# Tuning a minibinder against a colicin D immunity protein domain

The starting design is a helical minibinder of 92 residues, aimed at a colicin D immunity protein domain-containing protein from Pseudomonadota. The target sequence may be just one domain of that protein.

Target: MMFNQEVRKRVTDLHIFLHKAERYLPECDDGDAFVTMVFDHFETKPQFLSNEECEEILLELWKAYKEGRLD

Starting binder: SNISGLKFSPMKFAIMLYAKHIIRELKAGRISAEELREIVRNLIELLREQVPPEFARPVVKAYRRGDSEDALYRIYYLLKRIKEEAAEAANQ

Co-folded model of the target and the binder:
Amino acid sequence: MMFNQEVRKRVTDLHIFLHKAERYLPECDDGDAFVTMVFDHFETKPQFLSNEECEEILLELWKAYKEGRLD
Amino acid sequence: SNISGLKFSPMKFAIMLYAKHIIRELKAGRISAEELREIVRNLIELLREQVPPEFARPVVKAYRRGDSEDALYRIYYLLKRIKEEAAEAANQ
Repeated sequence: MMFNQEVRKRVTDLHIFLHKAERYLPECDDGDAFVTMVFDHFETKPQFLSNEECEEILLELWKAYKEGRLD
Repeated sequence: SNISGLKFSPMKFAIMLYAKHIIRELKAGRISAEELREIVRNLIELLREQVPPEFARPVVKAYRRGDSEDALYRIYYLLKRIKEEAAEAANQ
């Protein structure tokens, strides 16, 4: 019951985080700049993730962007 | 097992990354067997919204036989493979 609501909420929070972060991709020259840009402008991150996990996720998003897979 | 042509979407990416997070938590010993079973059940519900049934079937089979950890890894690697196949298609 409680886990049912929590999993969908956490995946949704992660989805929203990625969607908001996408707006900064064209403004950045590299993955490190992208991570810095996101952390400087975001007031919140998915609370279940560490900062290190968020950085890893943002670098994966950057890689996907550079490989032309984000539409 | 023909995964070519499936679109990789932001929601699939979110599910994949959450599965990776749960794998990390499981390896750290922070998730009990009962908790894992419930988490994986819910991840399967999300997965079924994102892929044709034939791709979810091996995941469901592993889950139903009681191997929630195997089911979790299957979710992660299915979505990772879809991501990688979509990348190859986009680079043509």

The binder's first helix lies across the target's helices. Its F13, A14, L17 and Y18 meet a largely hydrophobic surface, while K20 and R24 pair with the target's E53, E56 and E60. The second helix covers the target's F3, N4, V7, R8 and V11, and the fourth reaches the target's R69.

Every structure and binding effect here comes from computation, with nothing measured. Each mutant is compared with its parent, the best design up to that point, and all changes are made in the binder.

## 1. N91->R

N91, at the end of the fourth helix, only grazes the target's E67. Could N91->R boost binding?

No, predicted binding stays level. Arginine could pair with a glutamate, but this one remains at the fringe and forms no salt bridge. The parent keeps N91.

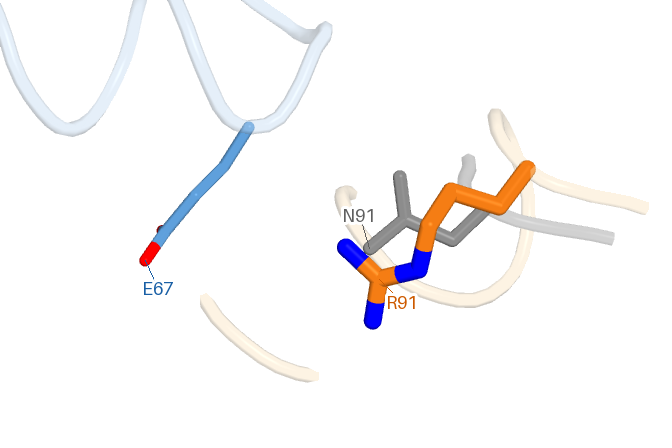
N91->R beside the target's E67, with the old side chain in gray, the new one in orange and target residues in blue. Dashes in these pictures mark polar contacts in a single prediction; only those that persist from model to model count as bonds in the text.

## 2. I39->V

I39, in the second helix, rests against the target's V7. Is the I39->V mutant a better binder than its parent?

No, the two are predicted to be on par. Valine keeps V7 and also touches the target's F3, so either branched hydrophobic side chain seems to serve. I39 stays.

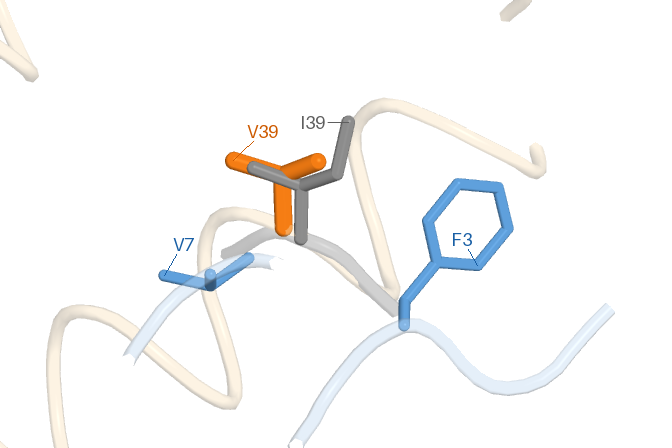
I39->V with the target's F3 and V7.

## 3. N42->W

One turn along, N42 sits against the target's N4 and V7. How does N42->W affect the favorability of binding?

It is essentially unaffected in the model. Tryptophan keeps those neighbors and reaches the target's F3, while the binder's E35 loses contact with F3. The ring may simply trade one contact for another, and it is not kept.

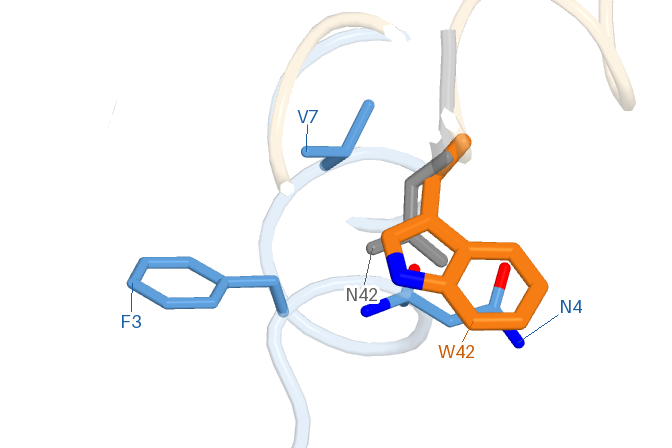
N42->W with the target's F3, N4 and V7.

## 4. K20->R

K20, in the first helix, forms a salt bridge with the target's E60. Suppose we need a binder at least as good as the parent: does K20->R clear that bar?

Yes, and it is predicted to surpass it. R20 keeps the bridge to E60, although the binder's R24 loses its bridge to E53. The contacts alone don't explain the gain, but arginine's broad, flat charged group may meet the carboxylate at a better geometry. This mutant becomes the parent.

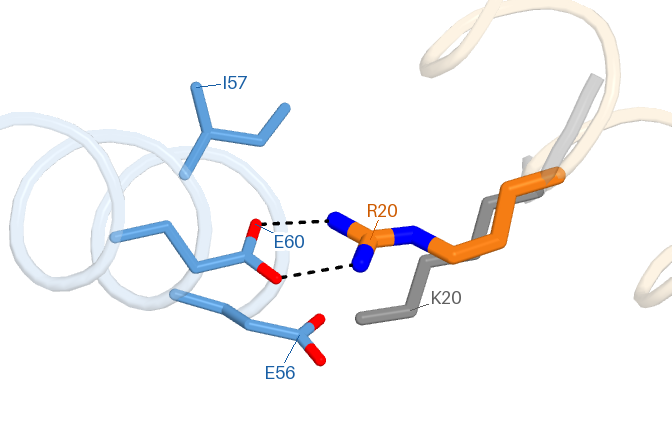
K20->R with the target's E56, I57 and E60.

## 5. R24->D + E49->Q

R24, in the first helix, now pairs with the target's E56, and E49, in the second, with the target's R8. Imagine a binder that differs from the parent only by R24->D + E49->Q. How would its affinity compare?

Its predicted affinity is lower. Neither new residue holds a steady contact, and the binder's H21 loses its hydrogen bond to the target's E53. The binder's E45 picks up R8, which may partly replace E49. An aspartate facing an acidic patch is a plausible cause, though this pair cannot separate the two changes. Both are dropped.

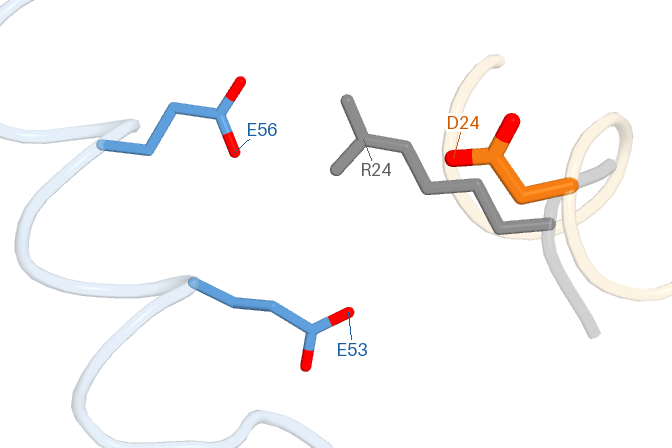
R24->D with the target's E53 and E56.

## 6. A14->S + N42->G

A14, in the first helix, is tucked against the target's L14 and H15, and N42 still touches the target's N4 and V7. Is A14->S + N42->G a stronger binder?

Yes, it is predicted to be stronger. Serine keeps alanine's neighbors, while glycine nearly lets go of N4 and V7. The binder's H21 gains packing against E53, and its L17 loses the target's L18. The helices may settle a little differently, but there is no clear explanation in the contacts, and neither change can claim the credit alone. Both are carried forward.

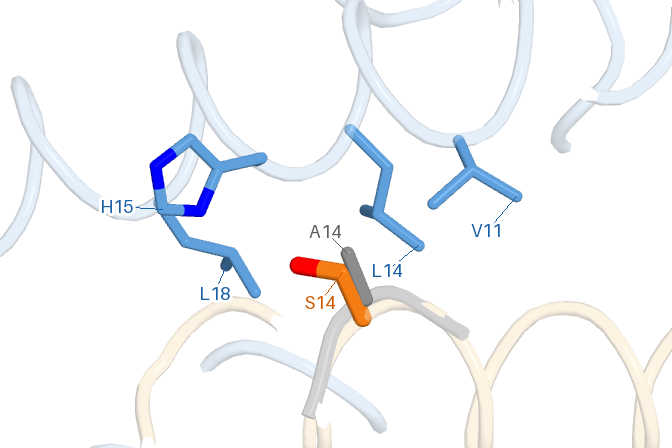
A14->S with the target's V11, L14, H15 and L18.

## 7. F13->L

In this parent, F13 in the first helix lies against the target's L18, E60 and L61. Could F13->L tighten binding?

No, binding likely stays level. Leucine retains only L18, and the binder's L17 slips off the target's L14. The ring's extra reach appears dispensable when a hydrophobic side chain takes its place. The parent keeps F13.

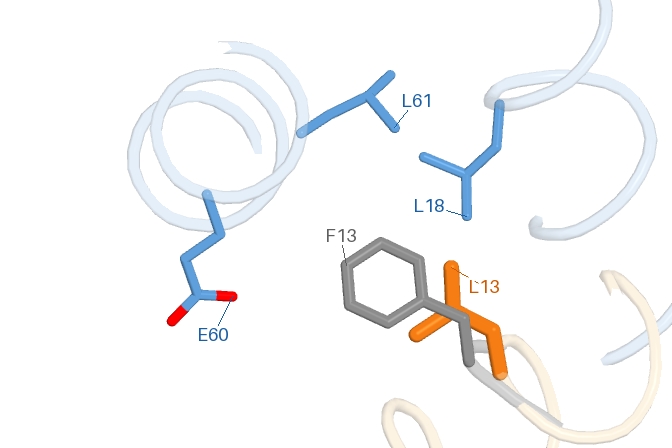
F13->L with the target's L18, E60 and L61.

## 8. Y18->W

Y18, midway along the first helix, nestles among the target's V7, R10, V11 and F48. Does Y18->W make a better binder than the parent?

No, it is predicted to be a far poorer one. Tryptophan loses V7 and touches the target's M2 instead. The binder's E35 and I39 also make new contacts at the target's N-terminus, while H21 comes away from F48. The larger ring probably fits this pocket badly and disturbs the packing around it. Y18 stays.

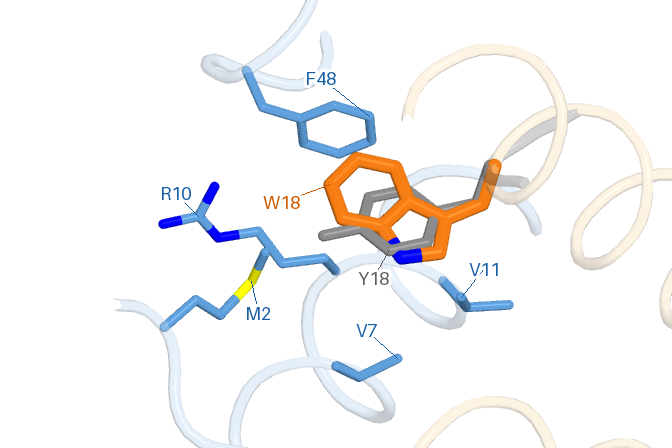
Y18->W with the target's M2, V7, R10, V11 and F48.

## 9. I15->L + N91->Y

I15, in the first helix, just brushes the target's V11, as N91 does the target's E67. What does I15->L + N91->Y do to the favorability of binding?

The prediction is about the same as for the parent. Leucine remains marginal at V11, and tyrosine finds no steady partner. Both positions seem too peripheral to matter much, and neither change is kept.

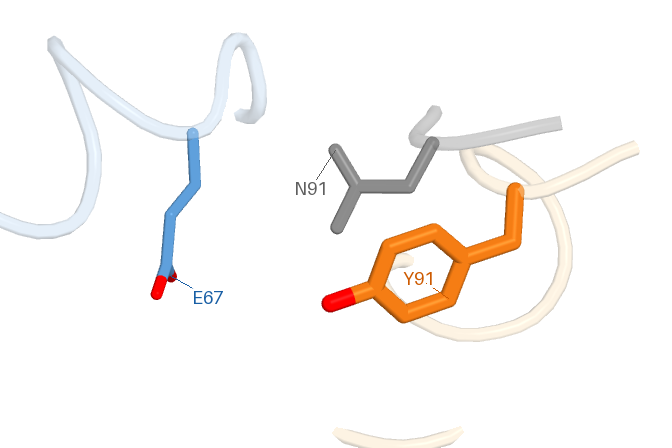
N91->Y beside the target's E67.

## 10. E38->L + G42->M

In the second helix, E38 leans on the target's F3, and G42 hardly reaches N4 and V7. Is E38->L + G42->M at least as good as the parent?

No, its predicted binding falls short. Leucine keeps F3, and methionine lies against the target's N4, V7 and R8, yet this extra packing brings no benefit. Bulk at 42 is not a sufficient explanation, since tryptophan was tolerated there in an earlier parent. The cause is unclear, and both changes are dropped.

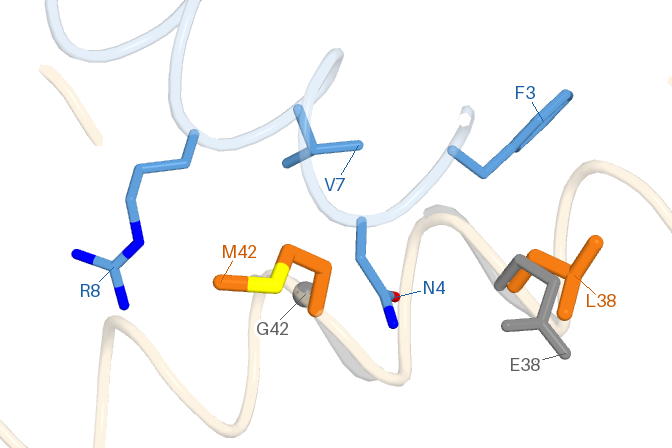
E38->L + G42->M with the target's F3, N4, V7 and R8.

## 11. F13->L + R24->E

F13 covers the target's L18, E60 and L61, and R24 bridges to the target's E56. How would affinity compare after F13->L + R24->E?

Predicted affinity is far lower. Leucine touches only L61, and glutamate has no steady contact. Because F13->L alone was neutral in this same parent, R24->E is the likely culprit. It removes a salt bridge and puts negative charge near the target's E53 and E56, as R24->D did. The parent is unchanged.

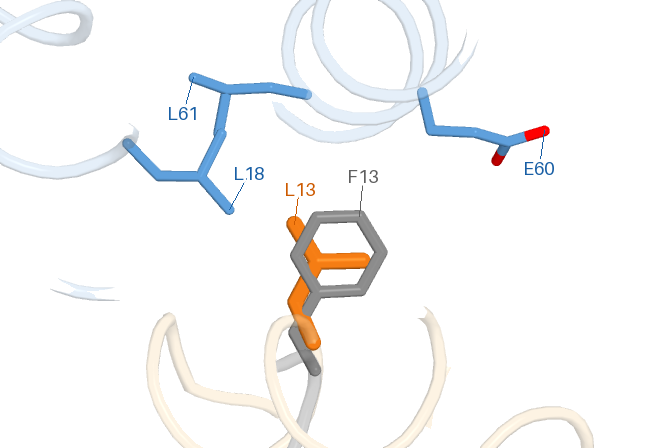
F13->L with the target's L18, E60 and L61.

## 12. P10->Y + L46->V

P10, at the start of the first helix, makes only glancing contact with the target's H15. L46, in the second, packs against the target's R8 and V11. Does P10->Y + L46->V bind more strongly?

No, the model finds it equivalent. Tyrosine reaches the target's H19, E22, L61 and L70 and hydrogen-bonds to E22, and the binder's F8 gains L70. The shorter valine loses V11. A gain at one site may offset a loss at the other, though neither is tested alone. The pair is not kept.

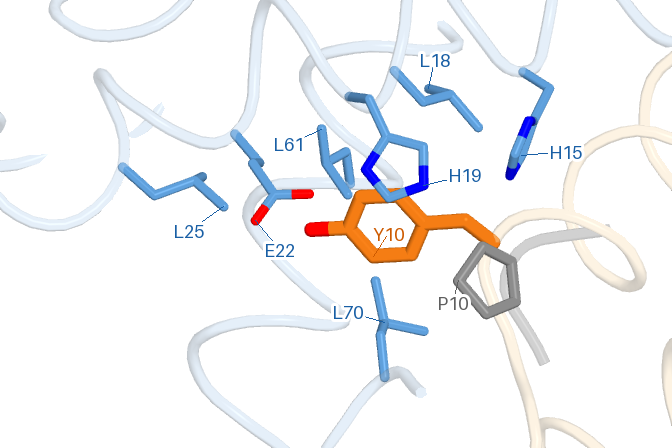
P10->Y with the target's H15, L18, H19, E22, L25, L61 and L70.

## 13. Y18->R + E38->F

Y18 occupies the pocket formed by the target's V7, R10, V11 and F48, and E38 rests on the target's F3. Could Y18->R + E38->F improve binding?

No, it likely reduces binding sharply. The model cannot place this mutant on the target with confidence, so its contacts are unknown. A positive charge in a mostly hydrophobic pocket beside the target's R10 is a reasonable suspect, although E38->F may contribute. Both are dropped.

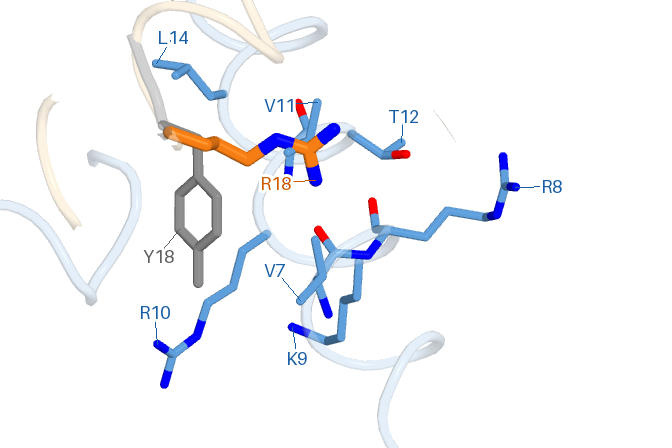
Y18->R, with the mutant laid onto the parent's pose, near the target's V7, R8, K9, R10, V11, T12 and L14.

## 14. P10->L + K83->S

P10 barely meets the target's H15. K83, in the fourth helix, began close to the target's R69 but has no steady contact in this parent. Is P10->L + K83->S the better binder?

Yes, it is predicted to be better. Leucine packs against the target's H15, L18, H19 and E22, and serine hydrogen-bonds to R69. The binder's F8, in the loop before the first helix, now lies against R69 and L70 and makes a backbone hydrogen bond with D71.

Leucine plausibly covers surface that proline left open, while removing a positive charge near R69 may let the target's tail settle closer. Their separate shares are unknown, and both pass into the new parent.

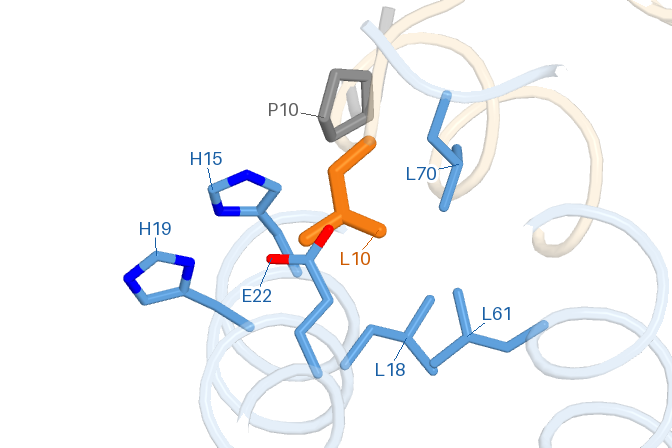
P10->L with the target's H15, L18, H19, E22, L61 and L70.

## 15. F8->D + L46->Q

F8 now holds the target's tail at R69, L70 and D71, and L46 sits against the target's R8 and V11. How does F8->D + L46->Q affect the favorability of binding?

It goes down in the prediction. Aspartate makes no steady contact, and the binder's A86 loses R69. Glutamine keeps leucine's neighbors but is a more polar partner for V11. Losing the hold on the tail may be the main cost, though either change could be responsible. Neither is kept.

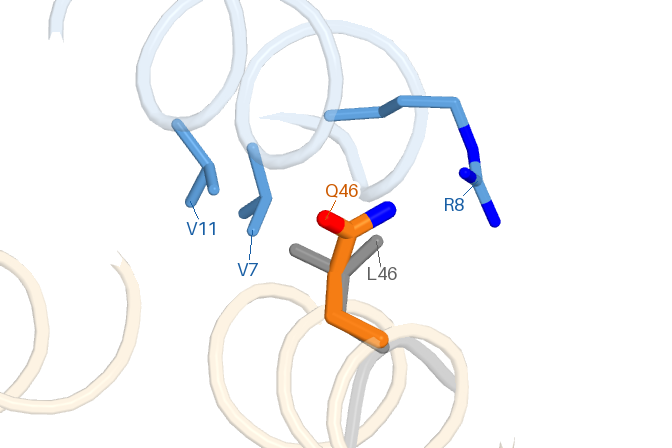
L46->Q with the target's V7, R8 and V11.

## 16. K7->G + H21->D

K7, in the same loop as F8, touches the target's D71. H21, in the first helix, packs against the target's F48 and L49 and hydrogen-bonds to E53. Does K7->G + H21->D at least equal the parent?

Yes, it is predicted to match it. Glycine barely reaches D71, and F8 loses L70. Aspartate gives up histidine's contacts and sits near the like-charged E53. These look like losses, so the contacts leave the tie unexplained. The parent stays.

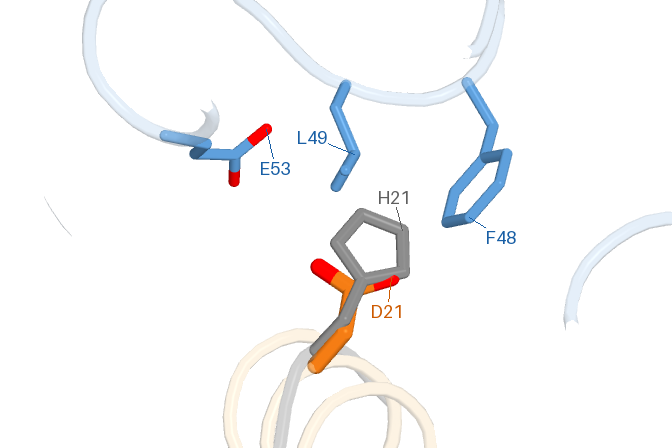
H21->D with the target's F48, L49 and E53.

## What this target wants

The best design is mutant 14, which carries P10->L + A14->S + K20->R + N42->G + K83->S. It is predicted to bind far better than the starting design, with a confidently modelled interface.

Final binder: SNISGLKFSLMKFSIMLYARHIIRELKAGRISAEELREIVRGLIELLREQVPPEFARPVVKAYRRGDSEDALYRIYYLLKRISEEAAEAANQ

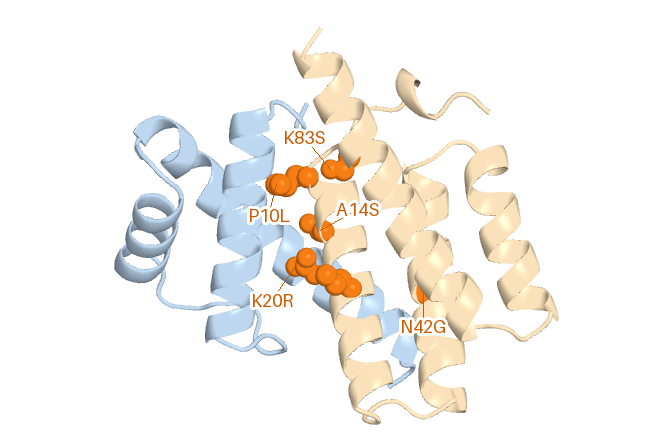
The final complex, with the target in pale blue, the binder in pale orange and the side chains that differ from the start as orange spheres.

The binder's first helix carries most of the interface. The predictions favor tyrosine at 18, in the pocket formed by the target's V7, R10, V11 and F48, and arginines at 20 and 24, facing the target's E60 and E56. Position 13 accepts phenylalanine or leucine, and 39 in the second helix accepts isoleucine or valine. Positions 15 and 91 appear to offer little.

Other preferences rest on paired changes and are less certain. The predictions favor leucine at 10 together with serine at 83 beside the target's R69, and serine at 14 together with glycine at 42. They also support keeping F8 against the target's tail and L46 over its V11.

They argue against tryptophan at 18, probably against arginine there too, and against an acidic residue at 24. That charge preference is local, since a mutant with aspartate at 21 holds level. Extra packing around the target's F3 and N4 brings no predicted gain, so filling that area is a lower priority than preserving the tyrosine's fit and the arginines' salt bridges.